The target was the probable GTP-binding protein EngB from Thermoanaerobacter pseudethanolicus.

Target sequence: MKIKTVEFARSAFNEEQYPKDNLPQIVIVGRSNVGKSTLINTVLNRKNLAKTSSRPGKTRGINFYLINNKFYLVDLPGYGYAKVSKEMKKQWAHNIETFLNTSQNLRHGLFLIDIRRNPTEDDFLMINWFKHKNLPFTVVLTKADKVNKSESRKAVEDICKIFKINREEVIIFSALEKMGVSQVLSIFEKYA

Starting nanobody, numbered sequentially along the chain: ELQLVESGGGLVQAGGSLTVSCAASGFTFSEYYMGWSRQAPGKERELVAYINDEGYALYEDTVKGRFTISRDNAKNTLYLQMNSLKPEDTAMYYCARFDYSEPFSRYWGQGTQVTVSG

Predicted complex (target, then binder):
């Protein structure tokens, strides 16, 4: 897919703020610091489009980016934030659950996991929810420039075995080396 | 009613071994991914090991080679065998079930304390 236009459409904090059109949605999911903002900016060929802009102590919104006026790339707030209250974690989880349970145009999930680390509890919960709903998803192993080929192959094998998914459902990604960009764009082409 | 009951914790010397277990009831145990998390005083809870419904396991780096997670689907029981224990392994250990039906929905047991001295 060629990215022609990219527009930040809105940040939603409740269901009433979600887009009201019927455009397809592709979500990006991952823990904080997994490289989600960097992936978004790299794939969309933009600087500073996706960044943490929330004020300290505020609940983060769900960010909707309108791509080619045809679909939304939906940036879910990163989970596993350090130094947030139990109450903020609960509100954050509730907001994400509300979106995932009410969206009728969700077509695919991109699950970002740092290639050097095992999936988190939240990664398991999210991926298993997609499996339970029979929603297609892709695991994106980020920061692939940080590992050698043997480590990369092992990480892919572990992900495929633990989630019971095929190799074509895994992308090896590095923003630094521009690795995996065309594969992410192919997901947009296929599911948008 | 869904229940997860951990047991087998206790005081152990550094370098020693301990097995904790989790008795599960109220759901079809064999169909769920399961895990062990731990929480040390003043620290966040961390997932140290987990196992899918087919027995494939992954481990946090700090416990690899020392800890082994396993499941007995006939007895609805999850195990964590801990070898070469270190004072840093001192924590409350929780059995966790990963729910399929709702995002971020998970169930915890009450935990079992493991204390490593020396």
């Amino acid at each position: 897919m060629k990215i022609k236009t990219v527009e930040f459409a809105r940040s939603a904090f409740n269901e009433e703020q979600y887009p009201k059109d019927n455009l397809p949605q592709i979500v990006i999911v991952g823990r904080s610091n997994v490289g989600k903002s960097t992936l978004i900016n790299t794939v969309l060929n933009r600087k500073n489009l996706a960044k943490t802009s929330s004020r300290p102590g505020k609940t983060r919104g769900i960010n909707f980016y309108l791509i080619n006026n045809k679909f939304y790339l939906v940036d879910l707030p990163g989970y596993g934030y350090a130094k947030v209250s139990k109450e903020m974690k609960k509100q954050w989880a509730h907001n994400i659950e509300t979106f995932l349970n009410t969206s009728q145009n969700l077509r695919h999930g991109l699950f970002l996991i740092d290639i050097r680390r095992n999936p988190t509890e939240d990664d398991f919960l999210m991926i298993n929810w997609f499996k339970h709903k029979n929603l297609p998803f892709t695991v994106v192993l980020t920061k692939a420039d940080k590992v050698n080929k043997s480590e990369s192959r092992k990480a892919v094998e572990d992900i495929c075995k633990i989630f019971k998914i095929n190799r074509e459902e895994v992308i090896i990604f590095s923003a630094l080396e521009k690795m995996g960009v065309s594969q992410v764009l192919s997901i947009f082409e296929k599911y948008a | 009613e869904l229940q997860l009951v951990e047991s087998g914790g206790g005081l152990v010397q550094a370098g020693g071994s301990l097995t904790v277990s989790c008795a599960a009831s109220g759901f079809t145990f064999s169909e769920y991914y399961m895990g062990w998390s731990r929480q040390a005083p003043g620290k966040e809870r961390e997932l140290v090991a987990y196992i899918n419904d087919e027995g494939y396991a992954l481990y946090e780096d700090t416990v690899k080679g020392r800890f082994t997670i396993s499941r007995d689907n006939a007895k609805n029981t999850l195990y964590l065998q801990m070898n070469s224990l270190k004072p840093e392994d001192t924590a409350m250990y929780y059995c966790a079930r990963f729910d399929y039906s709702e995002p971020f929905s998970r169930y915890w047991g009450q935990g079992t304390q493991v204390t490593v001295s020396g």

All structures and effects on binding described here were predicted by computation, and none was measured experimentally.

## Variant 1: E54D

The CDR2 edit E54D left predicted affinity essentially unchanged. Like the longer glutamate, Asp54 lay against target Lys164 and formed a salt bridge with it, suggesting that either acid could reach this partner. The starting design remained the current lead.

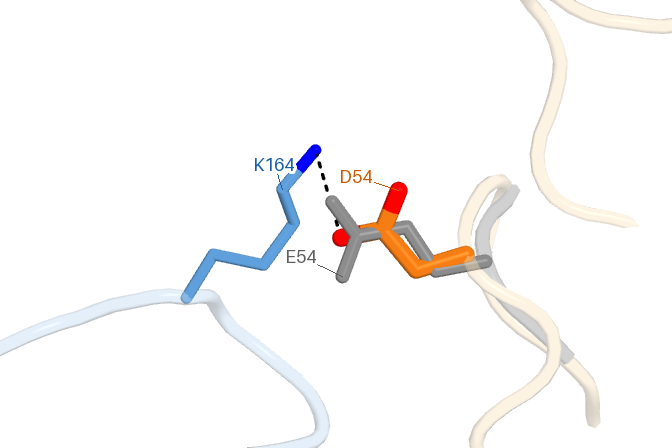
E54D beside target Lys164, with the old side chain in gray, the new one in orange and the target residue in blue. Dashes in these pictures mark polar contacts in a single prediction; the text follows the consensus of the predictions, so the two can differ.

## Variant 2: D53Q

Predicted affinity decreased with D53Q, also in CDR2, and the edit was dropped. Asp53 had formed its own salt bridge with target Lys164, whereas the neutral glutamine only grazed that residue. Losing the charge pair probably explained the decline, which new contacts between binder Tyr33 and target Ile162 and Phe163 did not offset.

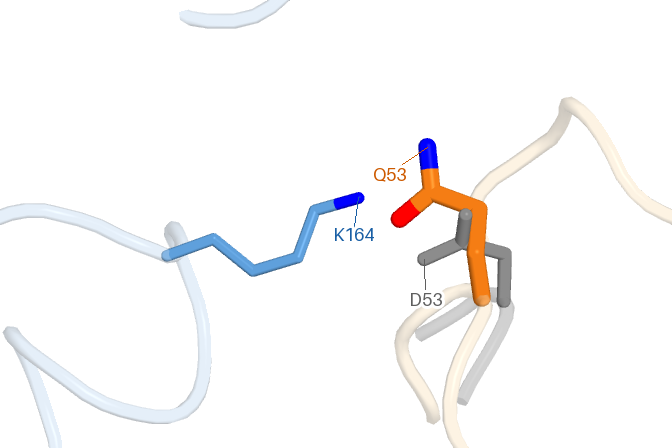
D53Q beside target Lys164.

## Variant 3: E102K

In CDR3, E102K slightly improved the modelled interface and became part of the current lead. Glu102 had placed a negative charge close to target Glu97. Lys102 made only marginal contact with target Glu97 and Trp129, so the small benefit more plausibly came from relieving repulsion than from any new attraction.

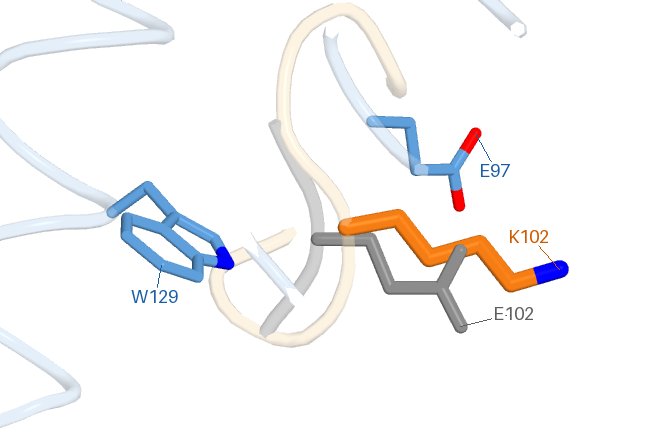
E102K with target Glu97 and Trp129.

## Variant 4: Y56E

The modelled interface deteriorated with the CDR2 edit Y56E, which was not kept. Tyr56 had hydrogen-bonded to target Asp158 while resting against Asp158, Lys161 and Ile162. Glutamate retained only the contact with Lys161. This patch appeared to suit a broad ring bearing a hydrogen-bond donor, and a carboxylate offered neither feature.

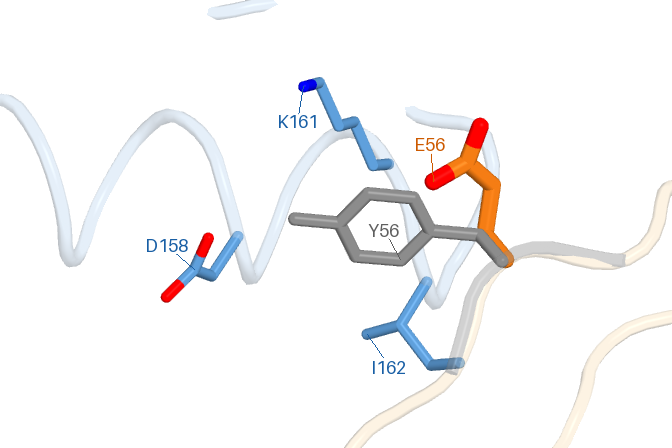
Y56E with target Asp158, Lys161 and Ile162.

## Variant 5: F98Y + P103L

Together, the CDR3 edits F98Y + P103L increased predicted affinity, and both were carried forward. Tyr98 preserved the phenylalanine's packing against target Glu121 and Leu125, while adding a hydrogen bond to Glu121 and contact with Phe124. Binder Pro103 had touched target Glu97, Leu100 and Trp129; leucine gave up Leu100 but reached Ile96 and Met126.

Both changes made chemical sense, with a hydroxyl meeting a carboxylate and a branched hydrocarbon meeting a largely nonpolar helical surface. Neither was tested alone, so the gain could not be apportioned.

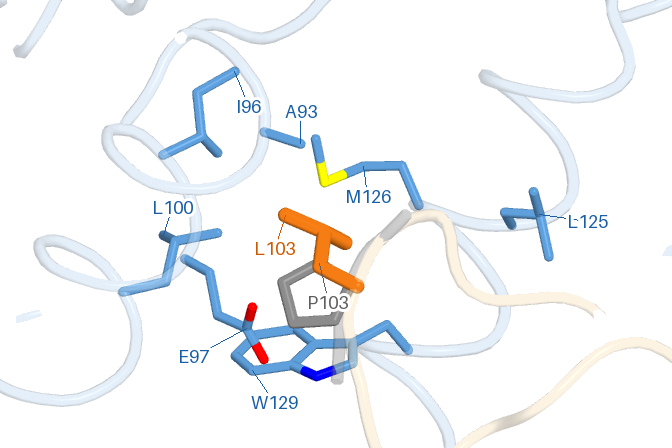
P103L among target Ala93, Ile96, Glu97, Leu100, Leu125, Met126 and Trp129.

## Variant 6: N52D + S101L

Combining N52D in CDR2 with S101L in CDR3 greatly decreased predicted affinity, and the pair was discarded. Asn52 had packed against target Ile162 and hydrogen-bonded to the backbone of Lys161 and Ile162. In a shifted pose, Asp52 instead formed a salt bridge with target Lys164. Binder Ser101 had scarcely met the target, while Leu101 made a backbone hydrogen bond to target Asn101.

Aspartate lacks the amide donor of asparagine, which may have released CDR2 from the target backbone, although the leucine could also have contributed.

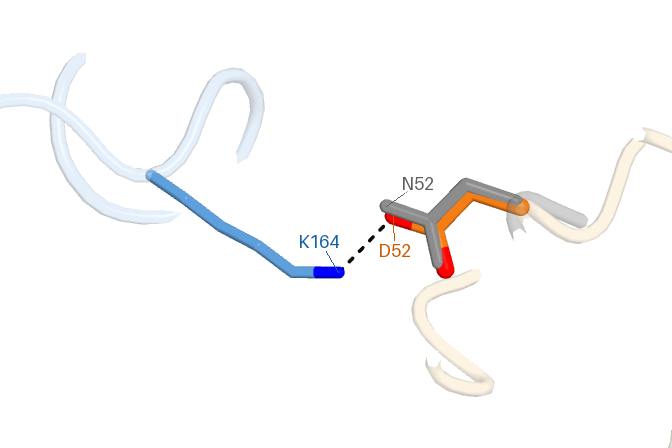
N52D near target Lys164, with the old binder superimposed on the new pose.

## Variant 7: S101P + K102E

No appreciable change in predicted affinity followed S101P + K102E in CDR3, and the current lead was retained. Both positions made only glancing contacts before and after, with the new residues just brushing target Glu97. Restoring Glu102 carried no evident cost alongside the proline, suggesting that the charge effect there was small and dependent on context.

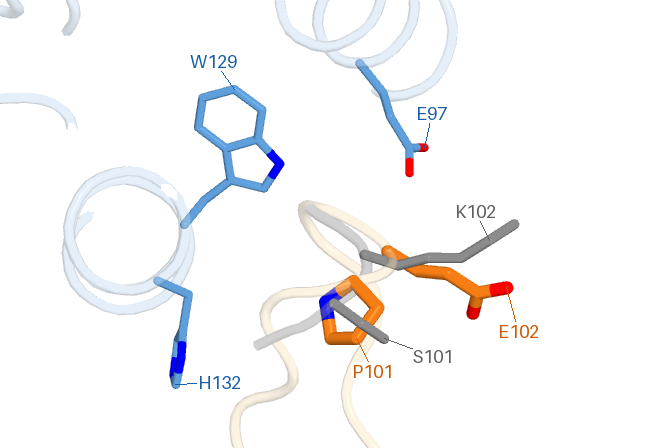
S101P + K102E with target Glu97, Trp129 and His132.

## Variant 8: N52E + L103F

With N52E + L103F, spanning CDR2 and CDR3, the modelled interface deteriorated sharply, and neither edit was kept. No reliable pose emerged, so new contacts could not be assigned. Glutamate may have broken the hydrogen bonds from Asn52 to the target backbone, or phenylalanine may have crowded the site that Leu103 occupied beside target Met126 and Trp129.

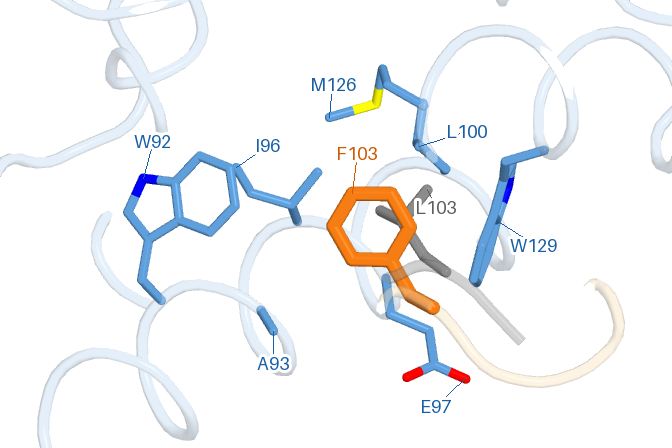
L103F with target Trp92, Ala93, Ile96, Glu97, Leu100, Met126 and Trp129.

## Variant 9: F104Y

Predicted affinity held steady after the CDR3 edit F104Y, which was not adopted. Both rings packed against target Ala93, Asp122 and Met126, with tyrosine exchanging contact with Tyr79 for Leu125. The added hydroxyl found no hydrogen-bond partner on the target, consistent with its being tolerated without benefit.

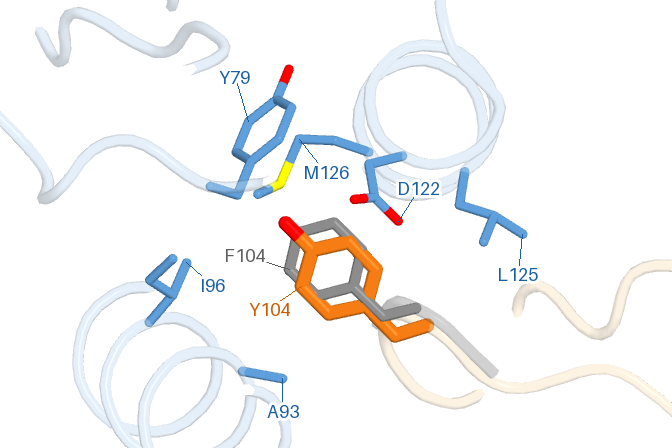
F104Y among target Tyr79, Ala93, Ile96, Asp122, Leu125 and Met126.

## Variant 10: L103H

L103H in CDR3 decreased predicted affinity, so the current lead kept its leucine. His103 hydrogen-bonded to target Glu97 through both side chain and backbone, but lost the leucine's contacts with target Ile96, Met126 and Trp129. The polar interactions apparently could not compensate for leaving this hydrophobic surface less well covered.

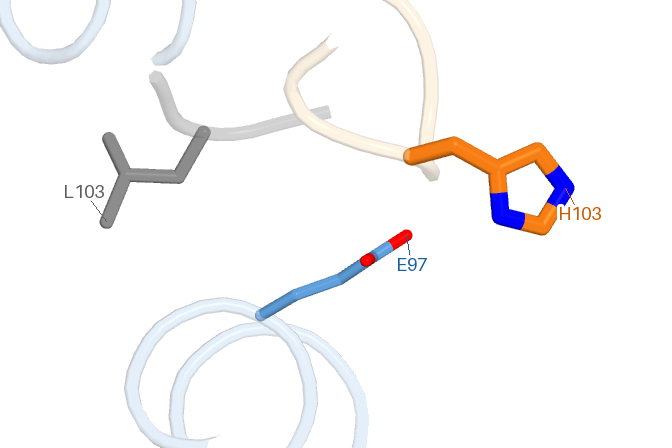
L103H beside target Glu97, with the old binder superimposed on the new pose.

## Variant 11: E31K

The CDR1 charge reversal E31K had little effect on predicted affinity and was not carried forward. Neither glutamate nor lysine made persistent contact with the target, which probably explained why opposite charges were interchangeable here.

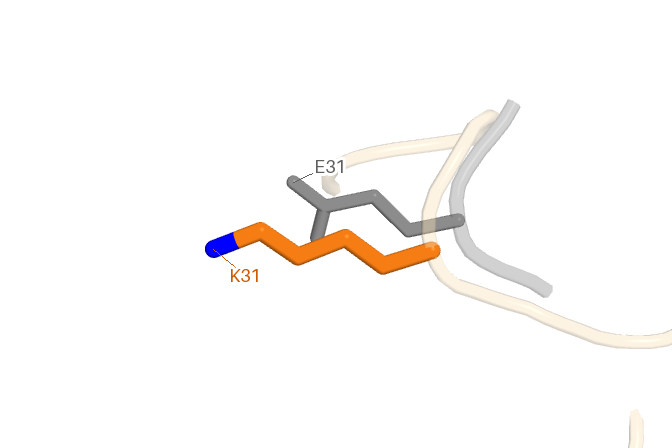
E31K, with no target residue near enough to be drawn.

## Variant 12: E54D

Applied to the current lead, the CDR2 edit E54D produced a slight increase in predicted affinity and was retained. Packing and the salt bridge with target Lys164 were present both before and after, so the contacts did not explain the gain. Because the same edit had been neutral in the starting design, any preference for aspartate appeared marginal.

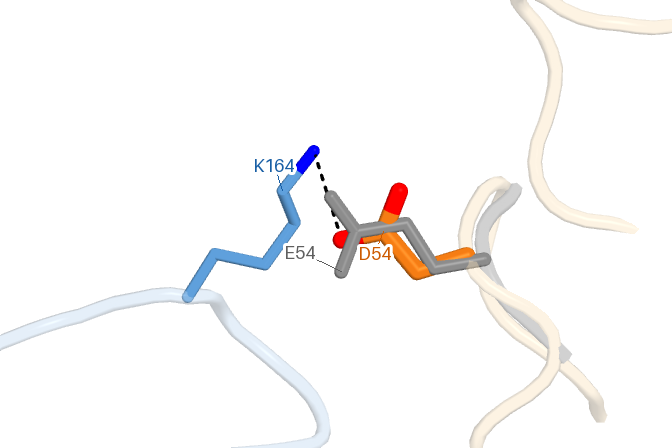
E54D beside target Lys164.

## Variant 13: Y98M

The modelled interface deteriorated when Y98M was introduced into CDR3, and tyrosine was kept. Met98 still touched target Leu125, but lost the hydrogen bond to Glu121 and the packing against Glu121 and Phe124. Hydrophobic character alone thus seemed insufficient, although the contributions of the ring and its hydroxyl could not be separated.

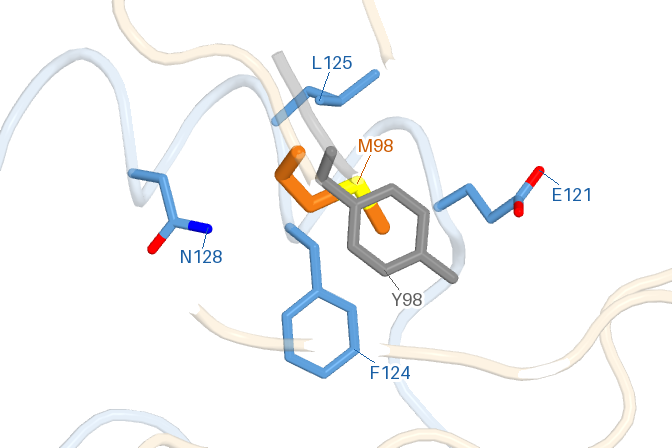
Y98M with target Glu121, Phe124, Leu125 and Asn128.

## Variant 14: Y100T + F104G

A decrease in predicted affinity followed the CDR3 pair Y100T + F104G, which was set aside. Thr100 maintained the tyrosine's contacts with target Asn128 and His132. Gly104, by contrast, lost the ring's packing against target Tyr79, Ala93, Asp122 and Met126, and only skimmed Leu125. Removal of the phenylalanine was the likelier cause, though no variant isolated it.

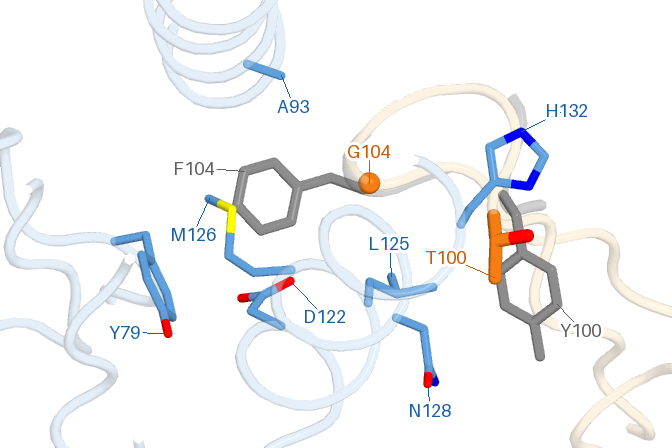
Y100T + F104G with target Tyr79, Ala93, Asp122, Leu125, Met126, Asn128 and His132.

## Variant 15: Y33F + Y100P

Y33F + Y100P, in CDR1 and CDR3 respectively, left predicted affinity about the same, and the current lead stood. Phe33 still lay against target Phe124 and Asn128 but could not reproduce the tyrosine's hydrogen bond to the Ile162 backbone. Binder Pro100 preserved contact with target Asn128 and His132, again suggesting that reaching them required no aromatic ring.

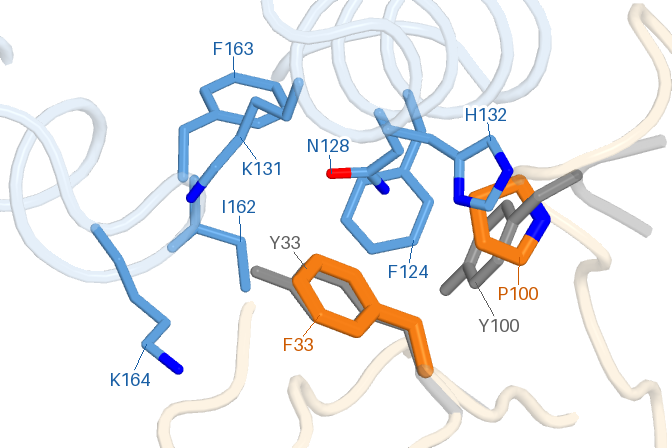
Y33F + Y100P with target Phe124, Asn128, Lys131, His132, Ile162, Phe163 and Lys164.

## Variant 16: E31K + Y33F

The modelled interface neither improved nor deteriorated appreciably with the CDR1 pair E31K + Y33F, and it was not adopted. Binder position 31 still had no stable partner, while Phe33 kept the packing against target Phe124 and Asn128 without the hydrogen bond to Ile162. The ring appeared to supply most of this position's contribution.

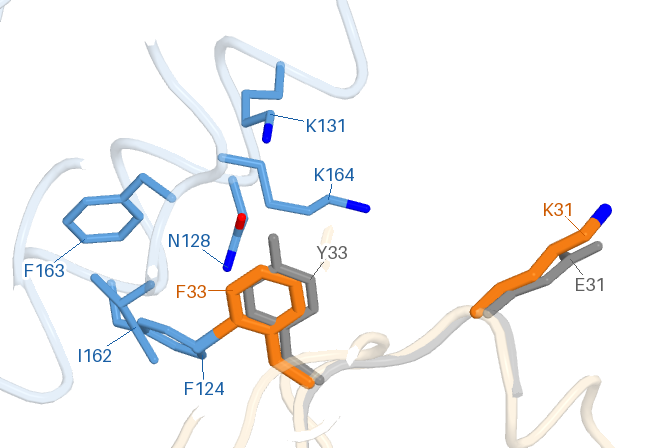
E31K + Y33F with target Phe124, Asn128, Lys131, Ile162, Phe163 and Lys164.

## Variant 17: K102V

After K102V in CDR3, predicted affinity was comparable to that of the current lead, which kept its lysine. Valine, like lysine, hardly engaged target Glu97 and Trp129. That an uncharged residue served equally well supported the inference that the earlier gain came from removing an acid.

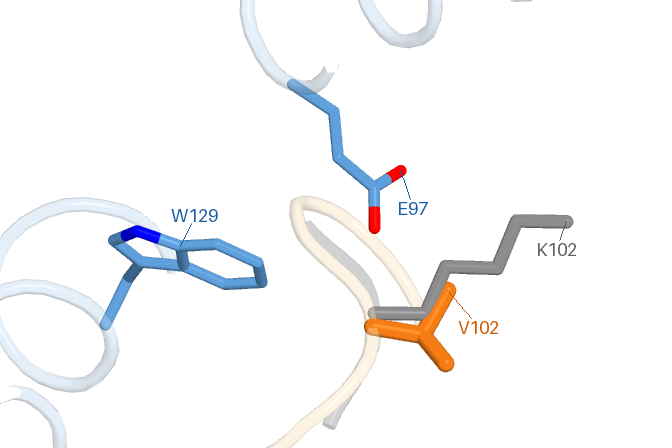
K102V with target Glu97 and Trp129.

## Variant 18: Y33F

On its own, the CDR1 edit Y33F slightly decreased predicted affinity and was not kept. Phe33 packed against target Ile162 and Phe163 as well as Phe124 and Asn128, but lacked the hydrogen bond to the Ile162 backbone. Given the two neutral pairs containing this edit, the hydroxyl probably offered only a modest advantage.

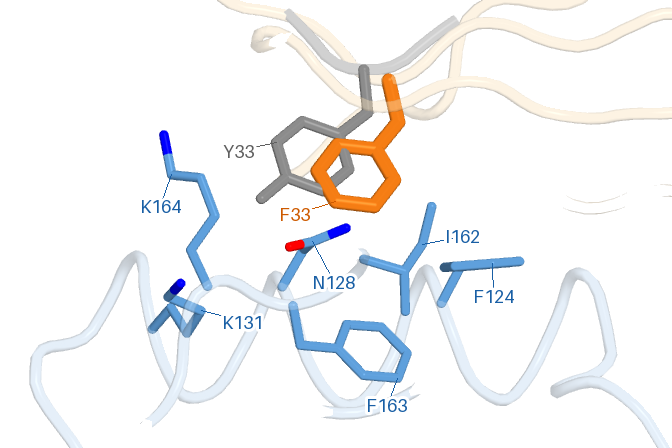
Y33F with target Phe124, Asn128, Lys131, Ile162, Phe163 and Lys164.

## The resulting design and the preferences of EngB

The best design overall was variant 12, which carried E54D + F98Y + E102K + P103L. Its interface was modelled with confidence and was greatly improved over that of the starting nanobody.

Final sequence: ELQLVESGGGLVQAGGSLTVSCAASGFTFSEYYMGWSRQAPGKERELVAYINDDGYALYEDTVKGRFTISRDNAKNTLYLQMNSLKPEDTAMYYCARYDYSKLFSRYWGQGTQVTVSG

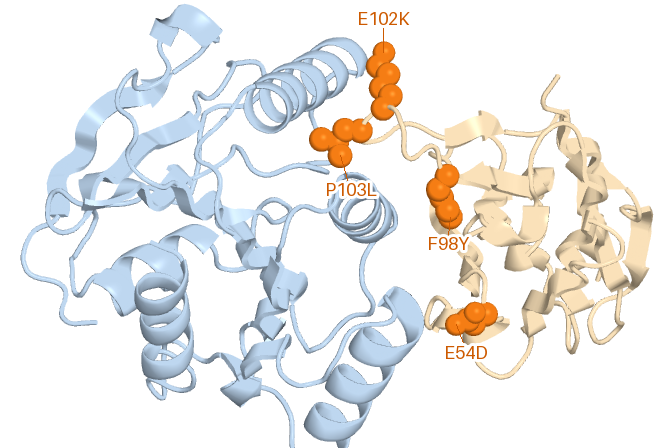
The final complex, with the target in pale blue, the binder in pale orange and the side chains that differ from the start as orange spheres.

In CDR3, the predictions favored close packing against the target's helices. Tyrosine suited binder position 98, where it covered target Phe124 and Leu125 and hydrogen-bonded to Glu121. Leucine suited position 103, facing target Ile96, Met126 and Trp129, and either phenylalanine or tyrosine served at position 104. Binder Arg106 formed salt bridges with target Glu121 and Asp122, but was never varied.

In CDR2, the predictions favored acids at positions 53 and 54 to pair with target Lys164, and tyrosine at position 56 to meet target Asp158, Lys161 and Ile162. Binder Asn52 seemed worth preserving for its hydrogen bonds to the target backbone: both large declines involved an acid there, although each included a second edit. Binder Leu47, Tyr50, Leu58 and Tyr59 supplied further contacts whose importance was untested. In CDR1, tyrosine was narrowly preferred to phenylalanine at position 33.

Binder position 31 tolerated either charge, position 100 kept its contacts with smaller residues, and position 102 showed at most a mild preference against an acid. The changes to avoid, according to the predictions, were those that removed the charge at position 53 or gave up the broad packing at positions 56, 98, 103 and probably 104, even when new hydrogen bonds formed in exchange.